Q: The target is an SCP-like protein from Eubacteriales: MVQLVNQEREKAGLQPLSISRSAEAAALIRSKEIENSFSHTRPNGSSFSTALKEQGVSYRSSGENIAWGQKTPEQVMQGWMNSPGHRANILNANFTAIGVGYYRNAAGVNYWTQLFIG

The starting binder is an antibody Fv: VH: EVQLVESGGGLVQPGGSLKLSCAASGFTFSSYGMNWVRQAPGKGLEWVARIDGKSLNYDTYYADSVKDRFTISRDDSKNTAYLQMNNLKTEDTAVYYCARSGTGPHFYIDYWGQGTLVTVSS VL: QTVVTQEPSLTVSPGGTVTLTCGSSTGAVGAGYVANWVQQKPGQAPRGLIGSTSKRLSGTPARFSGSLLGGKAALTLSGVQPEDEAEYYCLLTNSDSAVFGGGTKLTVL

Structure prediction before any mutation:
Amino acid sequence: MVQLVNQEREKAGLQPLSISRSAEAAALIRSKEIENSFSHTRPNGSSFSTALKEQGVSYRSSGENIAWGQKTPEQVMQGWMNSPGHRANILNANFTAIGVGYYRNAAGVNYWTQLFIG
Amino acid sequence: EVQLVESGGGLVQPGGSLKLSCAASGFTFSSYGMNWVRQAPGKGLEWVARIDGKSLNYDTYYADSVKDRFTISRDDSKNTAYLQMNNLKTEDTAVYYCARSGTGPHFYIDYWGQGTLVTVSS
Amino acid sequence: QTVVTQEPSLTVSPGGTVTLTCGSSTGAVGAGYVANWVQQKPGQAPRGLIGSTSKRLSGTPARFSGSLLGGKAALTLSGVQPEDEAEYYCLLTNSDSAVFGGGTKLTVL
């Protein structure tokens, strides 16, 4: 996932994103939450960004991409790059780090999260 | 009760443009995704586009057959979804339905309008 | 790319049971797609029947049920009524795409 993001950023002339372990922990939490509430608003009514704060992440800006059902990272990336709002997060020059989350439920449905920080 | 009413259909020449409207009532419009689905005369259904609600940042999605020619949008203050159709082709001739995405973790379509006819012909 | 395949037509007697199927060219349904079912009677707008593979939508009679069967989505009608004569479309979805099948014309004789 992160490699695919940085390939798209390189094509656009942007600096690569580094991996944030704390954003990765937040993204895993979000991947599980979106199984039951597919929204940038968390089940408790708060913004997705509070998951970053709970993991102690410091940032000036944040973004979130979420998806469900796609079987491979390549398929998810193709879908996000074909969606203007999702693509804008991936290609945002103000972001410097990324955390990626992945969760597969008991029925075999995949849930994907990218959390961007800058 | 949920109601969806399409308007703006008509006769247009190839290469022309048309904007469809879908007036919604009976539900909290900003909470739901909206879709356009079309049906050519005597043919099956074809999904065209979706725009998400507020909680998903109004993200948009398009079928490959209409990408870069059609733009879905919405105005939550007017409870209305739109489909801007540019560079129309004869194969775009169809009844265009407005349809609501249901609530839940997974996308589905629950309520449909009655449709508006778009005819693209010289 | 994704092709959604349905039986072109099926016939069932009143009171009978029939199962319509829905397959994907890109693999098993349920592992990457969620199935939805839409009914359309002649000269009418479509009507949603089943969402999320098995969720009966508002106004859908109990004789309609959705499930997964051998890597395909299935719509089962038990105790078929004459008013069930219609075309039935499968819609396969994930978070960024939606593809209709060609439809199954159900005849009740």

A: All structures and binding outcomes here are computed predictions, not measurements.

Q: With H: and L: marking the binder's heavy and light chains, target residues unprefixed, and each chain numbered sequentially, what does methionine in place of L:Ala31 do to binding?

A: Predicted binding is greatly reduced. The alanine, in CDR-L1, only grazes Gly69, Lys71 and Gly108. The mutant cannot be placed reliably on the target, so no contacts explain the loss. The starting design stays.

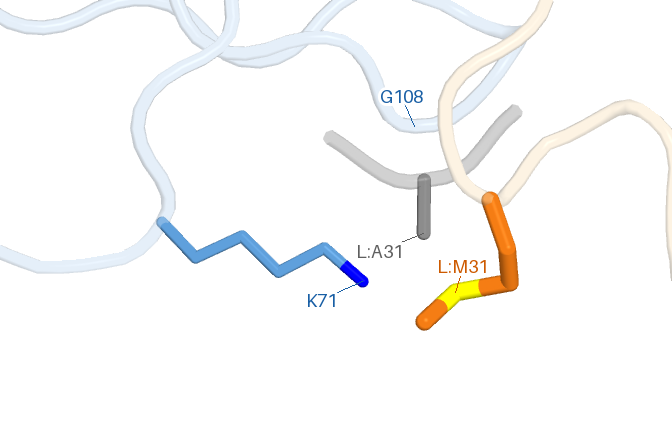
Methionine in place of L:Ala31, with the old side chain gray, the new one orange, and target residues Lys71 and Gly108 blue. The close-ups each come from a single predicted structure, whose polar contacts are dashed; only those that persist from model to model count as bonds in the text.

Q: Where does a mutant with tryptophan in place of L:Ala28 and glutamine in place of L:Asn94 land relative to the starting design?

A: Far below it in the predictions, so both changes are dropped. L:Ala28 in CDR-L1 brushes Lys71, while L:Asn94 in CDR-L3 rests against Trp68 and Gly69. The mutant's placement is uncertain, and neither change can be singled out.

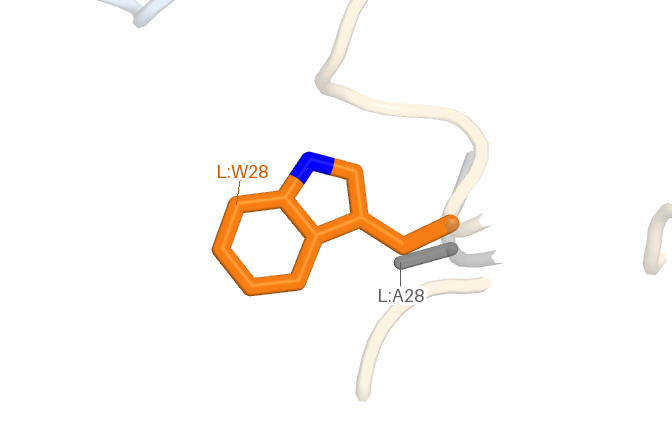
Tryptophan in place of L:Ala28, with the mutant overlaid on the earlier design's pose.

Q: Would tyrosine in place of H:Asp59 strengthen the binder's grip?

A: Yes, it greatly strengthens predicted binding and is kept. In CDR-H2, the aspartate touches and hydrogen-bonds to His86. Tyrosine lies against both Gly85 and His86 and hydrogen-bonds to Asn89. Its ring probably covers more of this target helix while carrying a hydroxyl out to a new partner, outweighing a lost hydrogen bond between H:His106 and Tyr111.

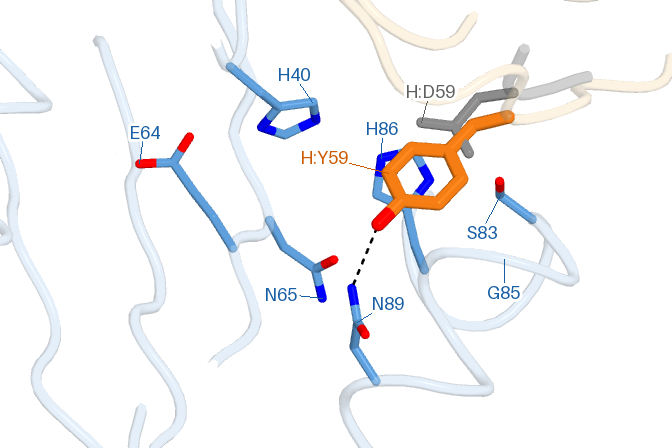
Tyrosine in place of H:Asp59, near Gly85, His86 and Asn89.

Q: Is serine in place of H:Asn57, together with asparagine in place of L:Thr93, beneficial, detrimental or neutral?

A: Beneficial, as modelled, and both carry forward. In CDR-H2, the smaller serine only skims His40, which the asparagine leans on. In CDR-L3, both the old and new residues graze Trp68. These contacts don't explain the gain or show which change provides it.

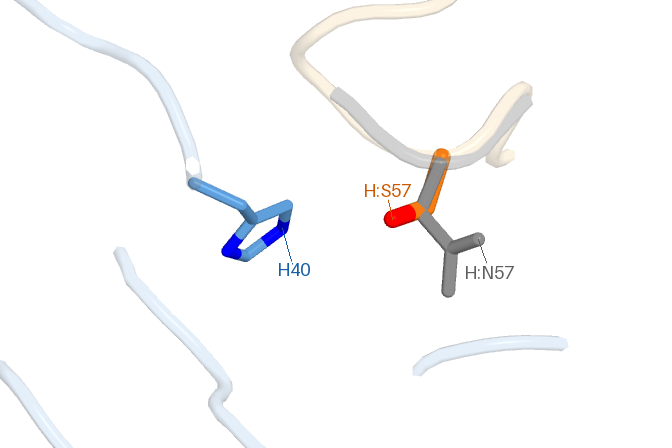
Serine in place of H:Asn57, beside His40.

Q: What is the binding consequence of methionine in place of L:Asp96?

A: Enhanced binding is predicted, making this the best design so far. The CDR-L3 aspartate hydrogen-bonds to Gln70 and touches Gly79. Methionine settles against Val76, Gly79 and Trp80, a largely nonpolar helical patch that likely suits its flexible, hydrophobic side chain. Meanwhile, L:Asn94 gains a hydrogen bond to Gln70.

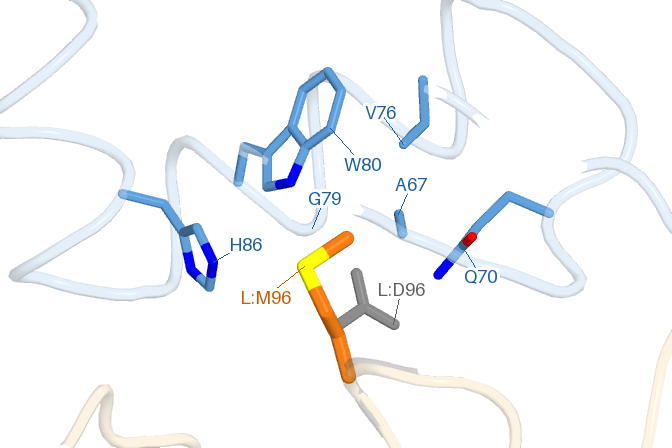
Methionine in place of L:Asp96, near Gln70, Val76, Gly79 and Trp80.

Q: Where does threonine in place of H:Tyr59 land relative to the best design so far?

A: Far below it in predicted binding, so tyrosine stays. Threonine still meets His86 but seems too short to cover Gly85 or bond to Asn89. H:Tyr61 also loses contact with Ser83, although H:Leu56 picks up Ile66.

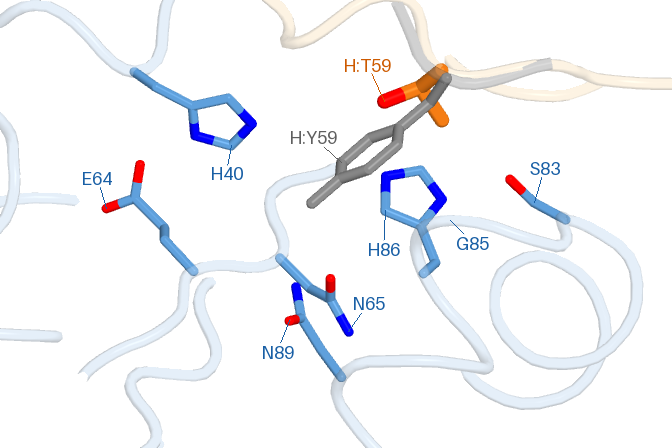
Threonine in place of H:Tyr59, near Ser83, Gly85, His86 and Asn89.

Q: Would glycine in place of L:Asn93, with serine in place of L:Asn94, tighten the grip?

A: No, the modelled grip is much weaker, and neither is kept. Glycine grazes Trp68 as its predecessor does. Serine preserves the hydrogen bond to Gln70 but gives up the packing along Trp68, Gly69 and Gln70, and H:Pro105 loses its hold on Trp68 and Tyr111. Lost packing or a floppier loop could be responsible, but the two changes can't be separated.

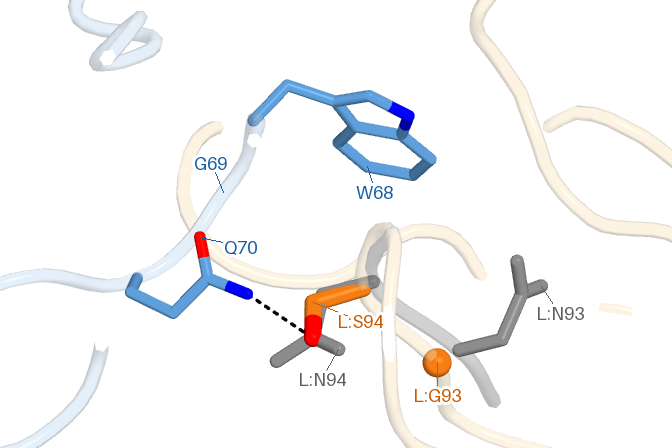
Glycine in place of L:Asn93 and serine in place of L:Asn94, beside Trp68, Gly69 and Gln70.

Q: Which label fits aspartate in place of H:Ser57: beneficial, detrimental or neutral?

A: Neutral, by prediction, so serine remains. Aspartate sits more snugly against His40, which suggests that closer contact here adds little.

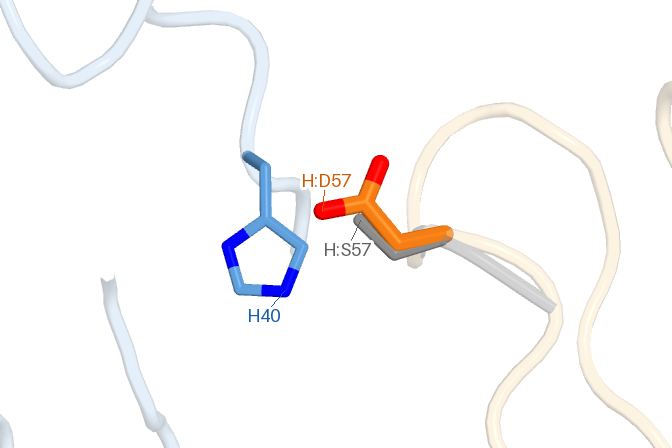
Aspartate in place of H:Ser57, beside His40.

Q: How would you sum up the effect of leucine in place of H:Tyr59?

A: Reduced binding is expected, and tyrosine is retained. Leucine still covers Gly85 and His86, perhaps why it costs less than threonine. It makes no hydrogen bond to Asn89, however, so hydrophobic bulk seems to supply only part of what tyrosine offers.

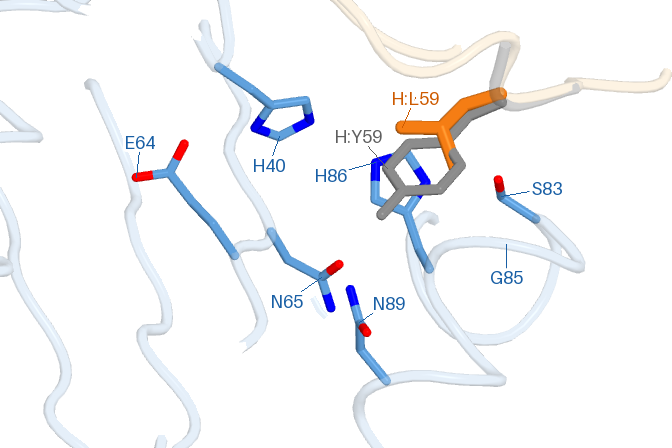
Leucine in place of H:Tyr59, near Gly85, His86 and Asn89.

Q: How does proline in place of L:Met96 compare with the best design so far?

A: It is predicted to fall far below it and is set aside. Proline keeps Gly79 but loses Val76 and Trp80. Its rigid backbone may also distort CDR-L3: L:Asn94 loses its bond to Gln70, and L:Ser95 its contact with Ala67. H:Pro105 also stops resting on Trp68. New contacts from H:Leu56 to Ile66 and from the L:Ser95 backbone to Gln70 don't make up the difference.

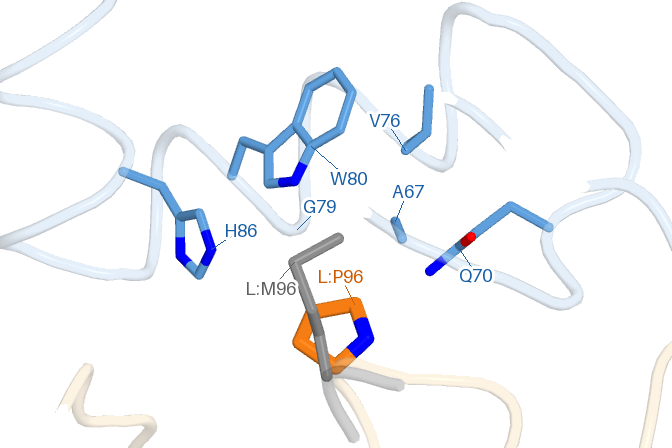
Proline in place of L:Met96, near Ala67, Gln70, Val76, Gly79 and Trp80.

Q: Would serine in place of H:Leu56 strengthen the hold on the target?

A: No, the computed hold weakens, so leucine stays. This CDR-H2 leucine lies against Phe38 and Ser39, whereas serine hardly reaches Phe38. The backbone hydrogen bond between H:Ser55 and His40 disappears, and H:Tyr59 bonds to His40 instead of Asn89, though H:Lys67 gains packing against Asn82. Leucine may therefore help position its whole loop.

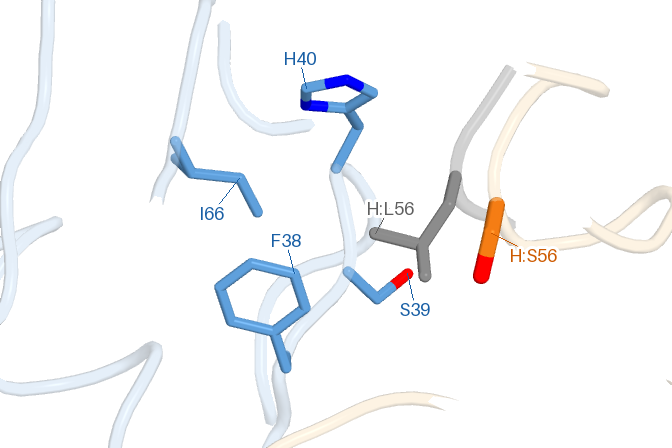
Serine in place of H:Leu56, near Phe38, Ser39 and His40.

Q: Is serine in place of L:Met96 beneficial, detrimental or neutral?

A: Detrimental in the predictions, so methionine remains. Like the original aspartate, serine bonds to Gln70 and touches Gly79. That polar contact apparently cannot replace nonpolar packing against Val76 and Trp80.

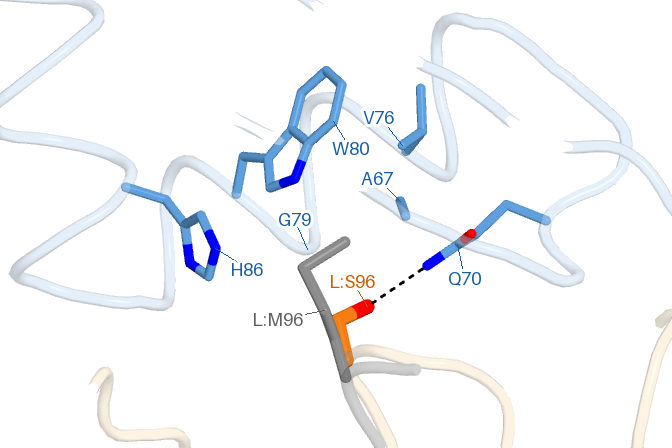
Serine in place of L:Met96, near Gln70, Val76, Gly79 and Trp80.

Q: What does phenylalanine in place of H:Gly104 mean for binding?

A: Predicted binding is essentially unaltered, and glycine is kept. The CDR-H3 glycine skims Phe38 and Trp68, while the ring only brushes Asn36, so its bulk seems to find little use. H:Pro105 loses its packing against Trp68 and Tyr111 without an evident net cost.

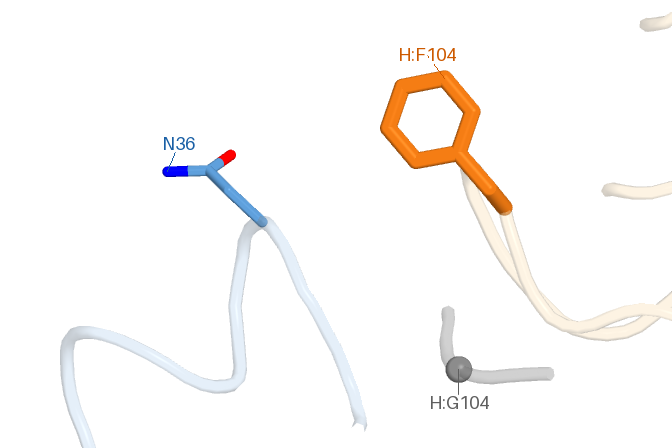
Phenylalanine in place of H:Gly104, near Asn36, with the old binder overlaid on the new pose.

Q: Where does tyrosine in place of H:Leu56, plus histidine in place of L:Met96, land against the best design so far?

A: Far below it, as modelled, and both are dropped. The binder shifts on the target. Tyrosine meets His40 and His86 instead of Phe38 and Ser39, and histidine merely grazes Gly79 and Ser83, leaving Val76 and Trp80. The bonds from H:Ser55 to His40 and H:Tyr59 to Asn89 vanish, as does H:Tyr62's contact with Pro84. Either ring might fit poorly, but their effects are entangled.

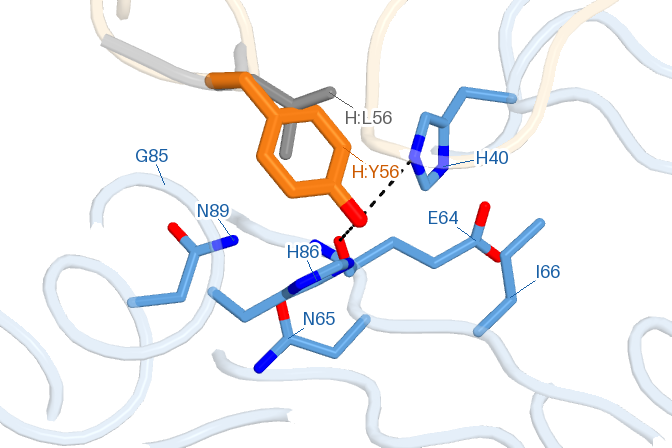
Tyrosine in place of H:Leu56, near His40 and His86, with the old binder overlaid on the new pose.

Q: Would aspartate in place of H:Tyr59, with threonine in place of L:Asn94, improve the grip?

A: No, the predicted grip weakens, so neither carries forward. Aspartate bonds to His86 but gives up Gly85 and Asn89. Threonine holds only Gly69, losing Trp68 and Gln70. Elsewhere, H:Tyr62, H:Pro105 and L:Ala31 lose contacts, while H:Leu56 and L:Thr26 gain them. Both changes plausibly contribute.

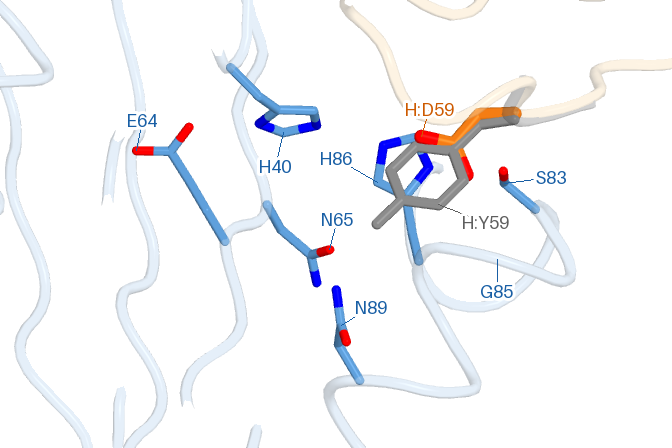
Aspartate in place of H:Tyr59, near Gly85, His86 and Asn89.

Q: Which design is best overall?

A: The one carrying H:Ser57, H:Tyr59, L:Asn93 and L:Met96. Its interface is confidently modelled, and it is predicted to bind far better than the start: VH: EVQLVESGGGLVQPGGSLKLSCAASGFTFSSYGMNWVRQAPGKGLEWVARIDGKSLSYYTYYADSVKDRFTISRDDSKNTAYLQMNNLKTEDTAVYYCARSGTGPHFYIDYWGQGTLVTVSS VL: QTVVTQEPSLTVSPGGTVTLTCGSSTGAVGAGYVANWVQQKPGQAPRGLIGSTSKRLSGTPARFSGSLLGGKAALTLSGVQPEDEAEYYCLLNNSMSAVFGGGTKLTVL

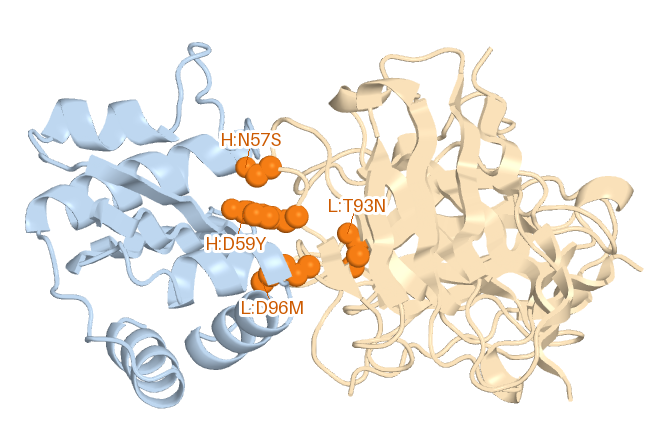
The final complex, with the target pale blue, the binder pale orange, and side chains that differ from the start as orange spheres.

Q: What does this target want from a binder?

A: The predictions most clearly favor three side chains: a ring with a hydrogen-bonding tip at H:Tyr59, spanning Gly85, His86 and Asn89; a long, flexible nonpolar chain at L:Met96, against Val76, Gly79 and Trp80; and an aliphatic one at H:Leu56, on Phe38 and Ser39.

They also favor keeping the compact polar pair L:Asn94 and L:Ser95 along Trp68 and Gln70, though the former is changed only in combination and the latter never. Added bulk at H:Ser57 or H:Gly104 brings no predicted gain. The predictions disfavor shorter side chains at the three main positions, especially threonine for H:Tyr59 and proline for L:Met96, as well as methionine in place of the small L:Ala31.